# Changes to a minibinder against a Chloroflexota HNH endonuclease

The target was an HNH endonuclease from Chloroflexota, possibly a single domain of it.

Target sequence: MKFKLIRPTLETPFHIDWAWFDRNHLNAESFVRGQLCYSCHQRFEKGLAVEEVDHIDPETGEVIRMDSLRESILAHCQMQPDYLAPDVPVMQAILRVFLANNNQPLTAVGLSQRLRRSDAETLLRLLTASGVQNGVVPVKL

Starting binder sequence: SPFEKLIQESNMFILVIESDDFYMYILPQRNADDPNLQNVVIDVEDNGVETSESYLMTDEELEQYLKDVFDELGLDPSELQ

Backbone model:
């Protein structure tokens, strides 16, 4: 039996922990729906079904099963010029970055590069500060 | 105690305890609304049985919890950095 102590650094990868939503009695689907661009939000409001669909990675051709909300973000919402605009609150923008990359782990450096509005040290402090508001946590090692 | 210092000096830390058939992941994160509280996520895998729980603890409760875990698992807190 051994232990290790990890403190988050600029090299610590983070992701959305979907189990956090369940633990806090929050609806993850409603949360993801809130991150749709305007046109996609209107489509689901008008009856586009939330269902499992195929997503084809445009670079590799790999087929991934996912719900149609997340697929809409990957295929459309992230392409919108205002999706990560500076007027988006910073924690919401971080969530959109993770949704736009299919929740692949990112360090504060990776987030800073994608957001272009806060330096990596500022983002690291935000991620580690009190108040887990959106389920963004270090990836388990 | 080394736990008290760790808790007071860190906004977030991860404690991993492991052996061949045991894994424990402890993630305390200071509560945004009450700085005297921690949101503590505790994940355990023990011989393939997984549990995941979350608790709201004071700093003192967290310190005692960590002491109890180290005592039960036979770990030496002086090795904390």
């Amino acid at each position: 039996m051994k232990f290790k102590l990890i403190r988050p650094t600029l090299e610590t990868p983070f992701h959305i922990d979907w189990a956090w939503f369940d633990r806090n009695h929050l609806n993850a689907e409603s949360f993801v729906r809130g991150q749709l661009c305007y046109s996609c939000h209107q489509r689901f409001e008008k009856g586009l079904a939330v269902e499992e669909v195929d997503h084809i990675d445009p670079e590799t051709g790999e087929v991934i099963r996912m719900d149609s909300l997340r697929e809409s973000i990957l295929a459309h919402c992230q392409m919108q010029p205002d999706y990560l605009a500076p007027d988006v609150p910073v924690m919401q923008a971080i969530l959109r970055v993770f949704l736009a990359n299919n929740n692949q782990p990112l360090t504060a450096v990776g987030l800073s590069q994608r957001l272009r509005r806060s330096d990596a040290e500022t983002l690291l402090r935000l991620l580690t500060a009190s108040g887990v508001q959106n389920g963004v946590v270090p990836v388990k090692l | 105690s080394p736990f008290e210092k760790l808790i007071q000096e860190s906004n977030m830390f991860i404690l991993v305890i492991e052996s061949d058939d045991f894994y424990m992941y402890i993630l305390p994160q200071r509560n945004a609304d009450d700085p005297n509280l921690q949101n503590v996520v505790i994940d355990v895998e023990d011989n393939g049985v997984e549990t995941s729980e979350s608790y709201l603890m004071t700093d003192e409760e967290l310190e005692q919890y960590l002491k109890d875990v180290f005592d039960e698992l036979g770990l030496d807190p002086s090795e904390l950095q």

All structures and binding effects reported here were computed, and none was measured.

## N31D and E79L

With N31D and E79L in the binder's loops, predicted affinity matched that of the starting design, which remained the reference for comparison. Asn31 had grazed the target's Ser130 and Gly131, while Asp31 grazed only Gly131. Leu79 lay against target Phe3 as Glu79 had, so the greasier side chain found no new partner.

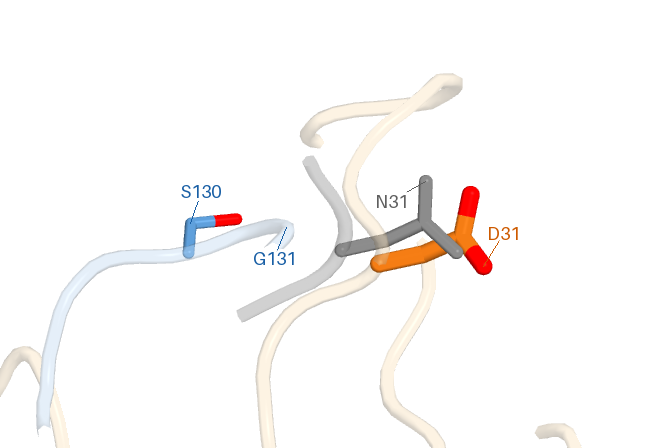
N31D beside target Ser130 and Gly131, with the old side chain gray, the new one orange and target residues blue, as in all close-ups. The close-ups each come from a single predicted structure, whose polar contacts are dashed; some don't hold up in repeat predictions, and the text doesn't count them.

## I17Q and V41Y

I17Q in the binder's first strand and V41Y in its third were predicted to weaken binding greatly. Ile17 had rested on target Met1 and Val41 on target Arg23, but this candidate could not be placed reliably on the target. A polar group at a hydrophobic site or crowding by the large ring could have been responsible.

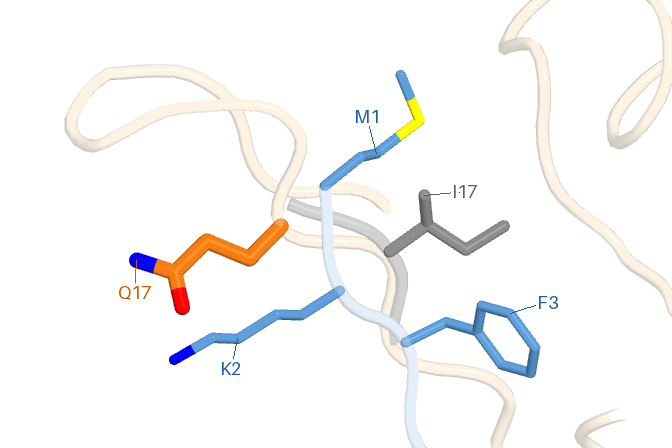
I17Q near target Met1, Lys2 and Phe3.

## L15F and V16M

Together, L15F and V16M in the first strand left predicted affinity about the same. Phe15 kept the leucine's contact with target Phe3 and added Leu5. Met16 preserved the backbone hydrogen bond to target Lys4 and reached Ile6 and Leu141, while binder Arg30 left target Ser130. The extra hydrophobic contact brought no net gain, and neither change was kept.

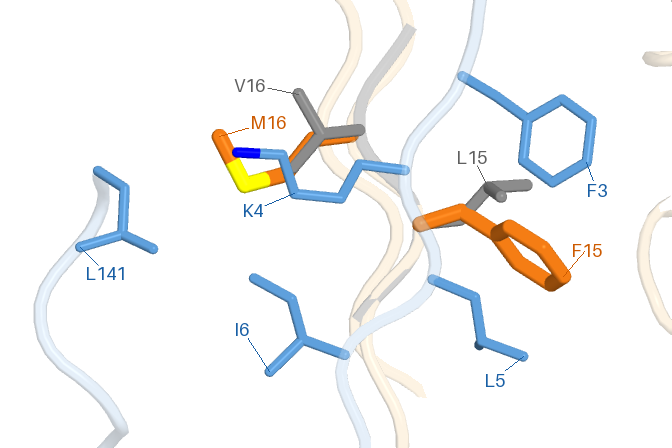
V16M and L15F with target Phe3, Lys4, Leu5, Ile6 and Leu141.

## F13Y and D43N

The candidate carrying F13Y and D43N had lower predicted affinity. In the loop before the first strand, Phe13 had packed against target Leu5, whereas Tyr13 lay against Arg7. On the third strand, neutral Asn43 gave up the aspartate's salt bridge to target Lys140. Binder Met12 also lost target Pro8, Thr128 and Pro138. Any of these losses might have outweighed the new contacts that binder Asn11 made with target Ala129 and Ser130.

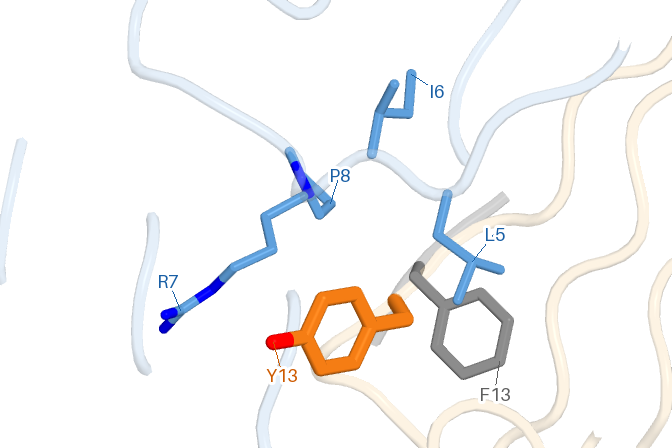
F13Y among target Leu5, Ile6, Arg7 and Pro8.

## F13H

F13H alone was expected to hurt binding. His13 retained target Leu5 and hydrogen-bonded to Arg7, and binder Glu18 gained a salt bridge to target Lys4. However, binder Leu27 lost target Val137, and binder Leu75 lost target Lys2. The new polar bonds apparently did not make up for a smaller, less hydrophobic ring and the packing lost elsewhere.

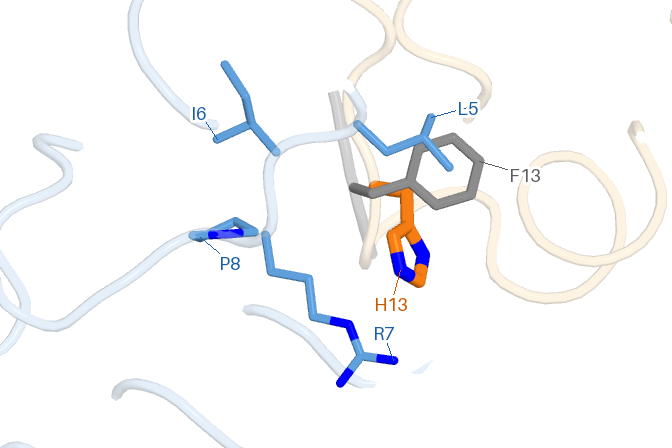
F13H next to target Leu5, Ile6, Arg7 and Pro8.

## L6M and F13I

Pairing L6M in the first helix with F13I lowered predicted affinity. Met6 only brushed target Leu5, against which Leu6 had packed, while Ile13 touched both Leu5 and Arg7. Other contacts shifted both ways, and binder Leu27 again lost target Val137. Every replacement of Phe13 had reached Arg7 and fared worse, suggesting that phenylalanine suited this site best, though only histidine was tested alone.

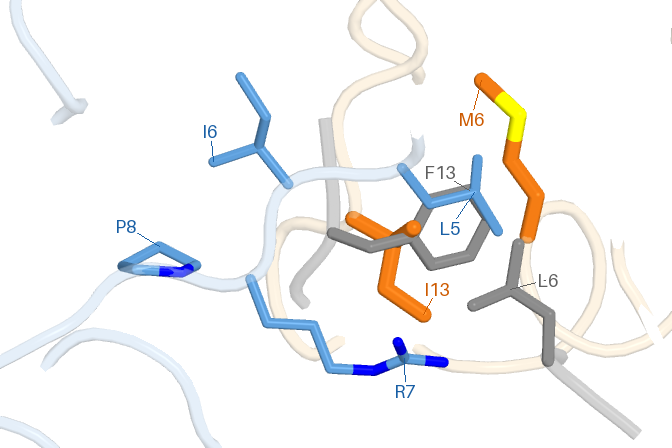
F13I and L6M with target Leu5, Ile6, Arg7 and Pro8.

## R30H

R30H, in the second strand, made no appreciable difference to predicted affinity. His30 sat against target Ser130 just as Arg30 had, and binder Asn39 gained a hydrogen bond to target Asn24. Beside a small, neutral serine, the arginine's length and charge seemed dispensable.

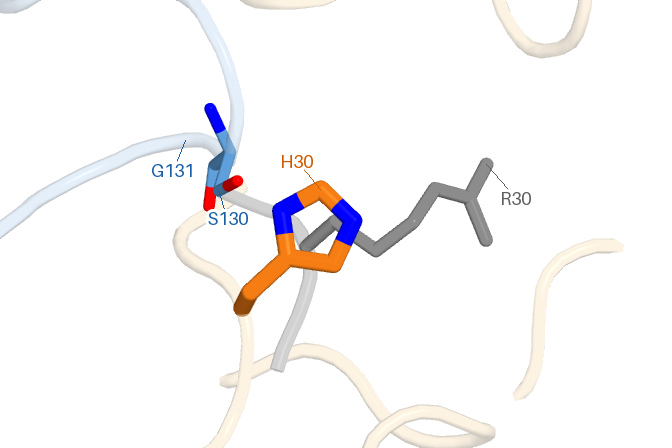
R30H by target Ser130 and Gly131, with the old binder overlaid on the new pose.

## L80S

After L80S in the binder's tail, predicted affinity held steady. Ser80 still touched target Phe3 despite being smaller and polar. Binder Glu79 lost that ring, while binder Gln81 met target Lys2. The tail appeared able to rearrange at little cost.

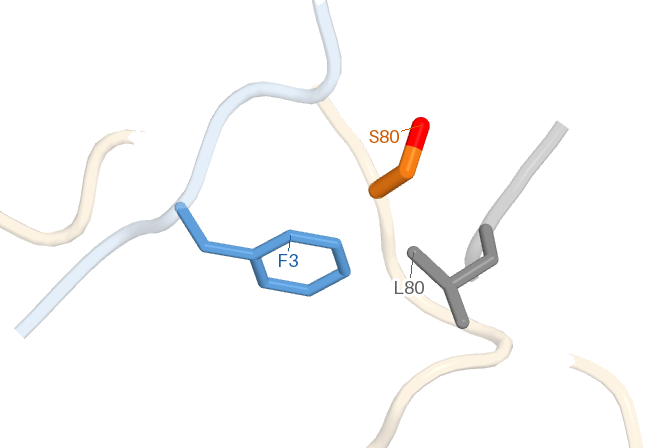
L80S near target Phe3, with the old binder superimposed on the new pose.

## N11S

The loop change N11S was expected neither to help nor to hurt. Asn11 had skimmed target Thr128 and Ala129, and Ser11 skimmed Arg7 and Thr128. New bonds appeared elsewhere, including a salt bridge from binder Glu9 to target Arg7 and a backbone hydrogen bond from binder Met12 to target Thr128. Such bonds must compete with water, which may be why they added little.

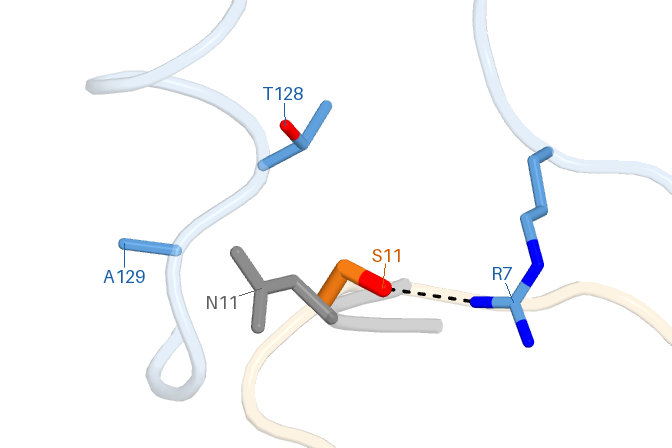
N11S with target Arg7, Thr128 and Ala129.

## L73D

L73D put a charge into the second helix, and predicted affinity was essentially unchanged. Asp73 lay against target Met1 as Leu73 had. This contact at the very start of the target chain was probably exposed enough to tolerate a carboxylate.

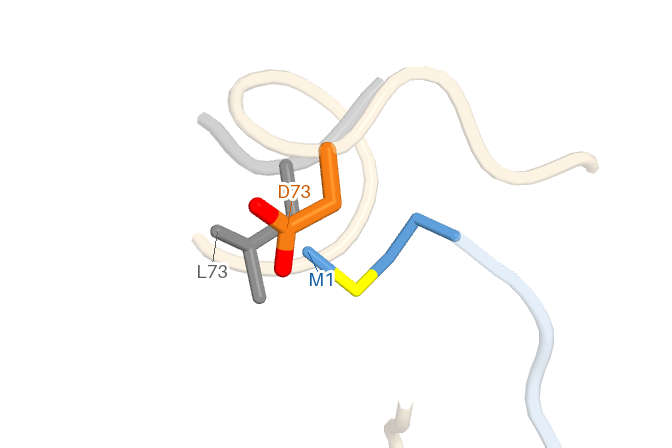
L73D beside target Met1.

## A32G and E79A

Trimming two loop residues with A32G and E79A had little effect on predicted binding. Without its methyl group, Gly32 exchanged the alanine's packing on target Gly131 for glancing contact with Ser130 and Gly131. Ala79 still reached target Phe3. Glutamate, leucine and alanine had now all served at position 79, suggesting that its identity mattered little.

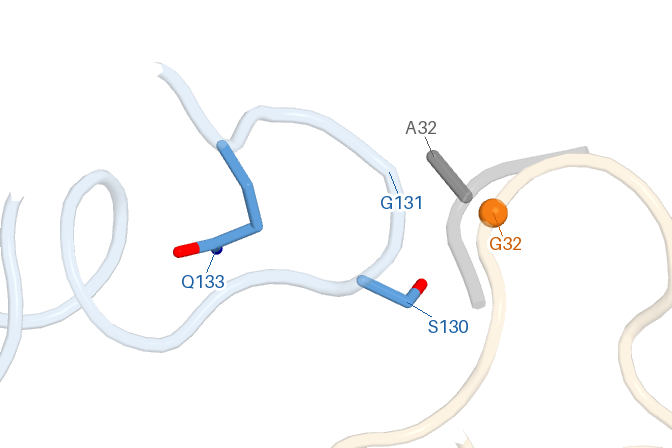
A32G near target Ser130, Gly131 and Gln133.

## Y25S

Y25S, in the second strand, was predicted to weaken binding. Tyr25 had lain against target Lys140, but Ser25 held no lasting contact with the target. An aromatic ring offers a broad face to a lysine's long side chain, and serine was presumably too short to replace it.

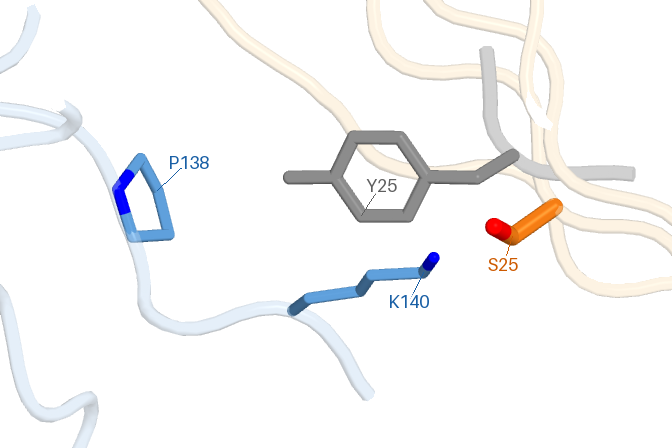
Y25S with target Pro138 and Lys140.

## Q81M

Q81M, at the binder's last residue, gave higher predicted affinity, and this candidate became the reference. Gln81 had just brushed target Leu5, and Met81 made no stable contact with the target. Elsewhere, the backbone of binder Ala32 gained a hydrogen bond to target Gln133. The local contacts did not explain the gain, which may have been indirect.

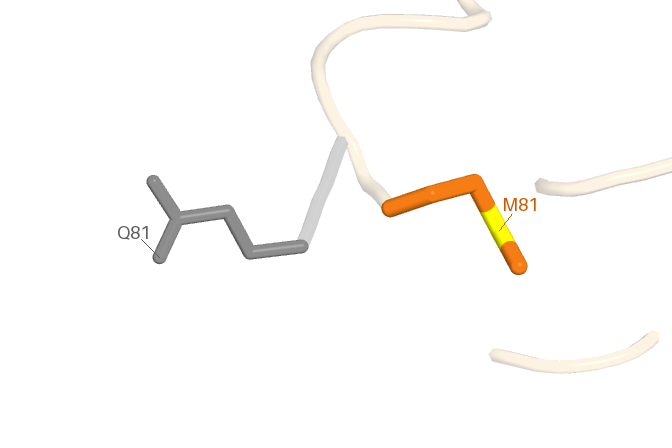
Q81M, with the old binder overlaid on the new pose and no target residue near enough to draw.

## F22L and V41I

F22L in the second strand and V41I in the third were expected to help, and both joined Q81M in the new reference. Leu22 maintained the phenylalanine's contact with target Met1. In the previous reference Val41 had only grazed target Arg23 and Val132, whereas Ile41 packed against both. Binder Gln29 also gained a hydrogen bond to the backbone of target Gln133. Isoleucine's extra carbon plausibly filled a gap that tyrosine would overfill, but neither change was tested alone.

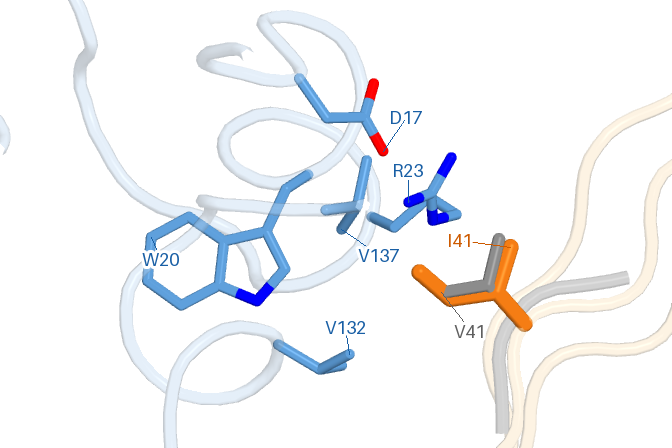
V41I among target Asp17, Trp20, Arg23, Val132 and Val137.

## L22V

Shortening the same second-strand residue with L22V left predicted affinity level with the reference, so Leu22 stayed. Val22 no longer held contact with target Met1. That contact therefore seemed to contribute little, which pointed tentatively to Ile41 as the source of the preceding gain.

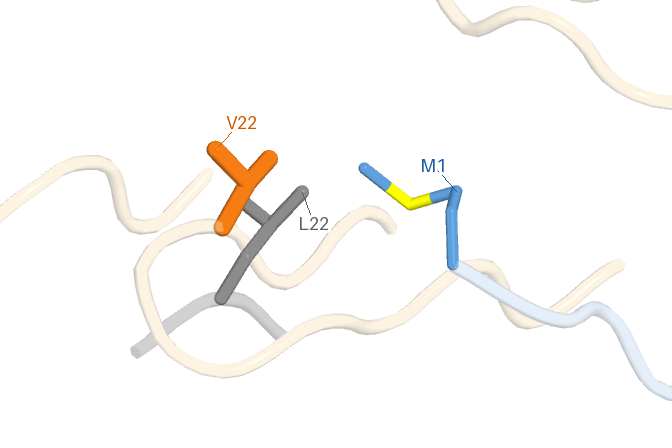
L22V near target Met1.

## E53Q

With E53Q in the fourth strand, predicted affinity barely moved. Glu53 and Gln53 each made only glancing contact with target Arg23. The glutamate had formed no salt bridge there, so removing its charge probably sacrificed little.

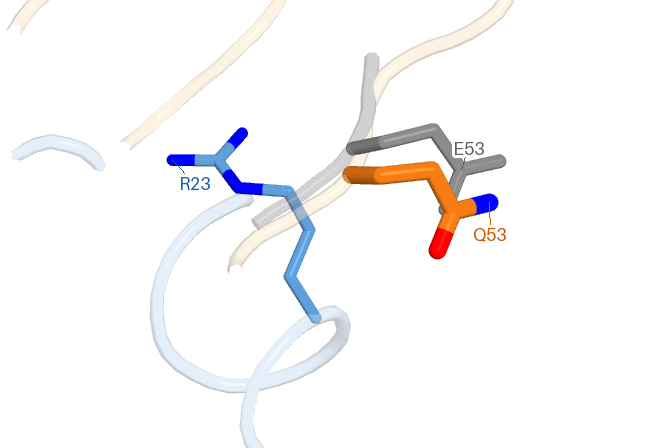
E53Q beside target Arg23.

## Y25W

Y25W was predicted to strengthen binding and was carried into the reference. By this stage Tyr25 had been hydrogen-bonding to the backbone of target Pro138 as well as resting on Lys140. Trp25 gave up that bond and packed against both residues. Considered alongside the serine result, this suggested that the site rewarded a broad aromatic surface more than a hydroxyl group.

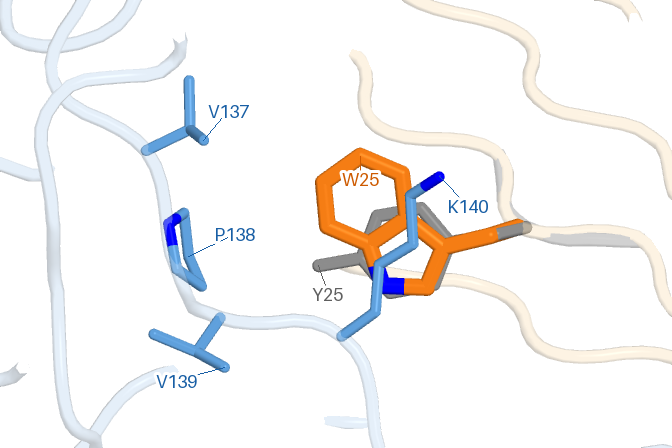
Y25W with target Val137, Pro138, Val139 and Lys140.

## M12R and N31D

The loop changes M12R and N31D sharply lowered predicted affinity. Met12 had nestled against target Pro8, Thr128 and Pro138, whereas Arg12 lost that packing and brought its positive charge close to target Arg7. Position 31 went from brushing target Gln133 to brushing Asn24. The binder shifted, and its Gln29 lost a hydrogen bond to the backbone of target Leu127. Repulsion and lost packing made M12R the likelier cause, especially as N31D had been tolerated earlier, though in a different pairing.

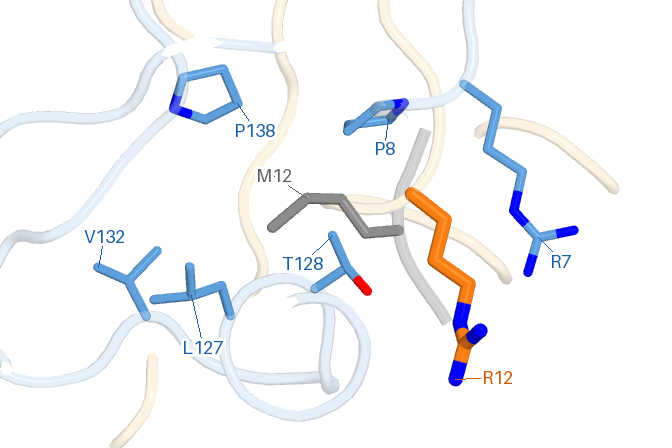
M12R among target Arg7, Pro8, Leu127, Thr128, Val132 and Pro138.

## I14D

I14D, in the first strand, was expected to hurt binding severely. Asp14 kept the backbone hydrogen bond to target Ile6 but lost the isoleucine's packing against Ile6 and Pro138. The binder moved, with its Leu27 leaving target Val132 and Val137 and its Gln29 losing the bond to target Leu127. A carboxylate between hydrophobic residues was probably too costly to bury, and backbone pairing alone did not preserve the pose.

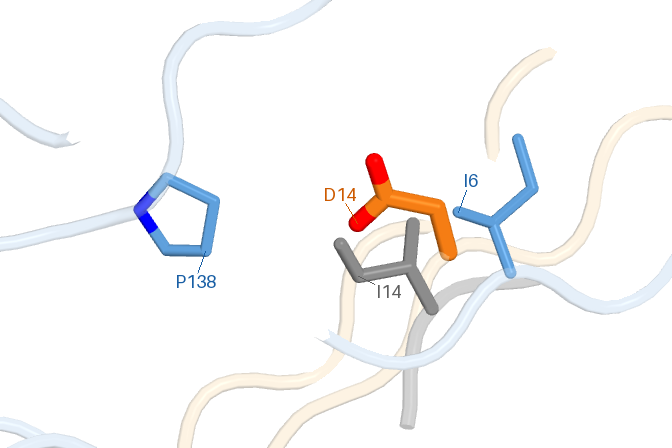
I14D with target Ile6 and Pro138.

## The final design and what the target wants

The best design carried F22L, Y25W, V41I and Q81M. Its predicted affinity was far higher than that of the starting binder, and its interface was modelled with confidence.

Final binder sequence: SPFEKLIQESNMFILVIESDDLYMWILPQRNADDPNLQNVIIDVEDNGVETSESYLMTDEELEQYLKDVFDELGLDPSELM

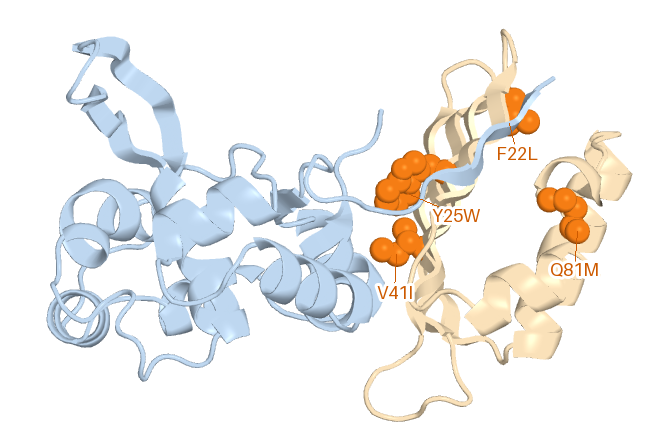
The final complex, with the target pale blue, the binder pale orange and the side chains that differed from the start as orange spheres.

The predictions favored a binder strand paired with the target's N-terminal strand, with the backbones of binder Ile14, Val16 and Glu18 bonding to target Ile6, Lys4 and Lys2. Around it they favored hydrophobic side chains: Ile14 against target Ile6 and Pro138, Phe13 against target Leu5, and, on evidence from paired changes, Met12 against target Pro8, Thr128 and Pro138 and Ile17 against target Met1.

On the neighboring strands, they favored a large aromatic at binder position 25, covering target Pro138 and Lys140, and probably isoleucine at 41, against target Arg23 and Val132. Binder Leu27 packed on target Val132 and Val137, binder Gln29 hydrogen-bonded to the target backbone between Leu127 and Val132, and binder Asp43 formed a salt bridge with target Lys140, though none of these was tested alone. Met81 was favored for unclear reasons, while binder positions 11, 30, 53, 73, 79 and 80 tolerated the changes tried.

The predictions argued against an acid at binder position 14, histidine at 13 and a small polar residue at 25. Less certainly, they disfavored other replacements of Phe13, a positive charge at 12 beside target Arg7, loss of the charge at 43, and glutamine at 17 combined with tyrosine at 41. Overall, they favored well-fitted hydrophobic packing around the paired strands over additional polar bonds at the edges.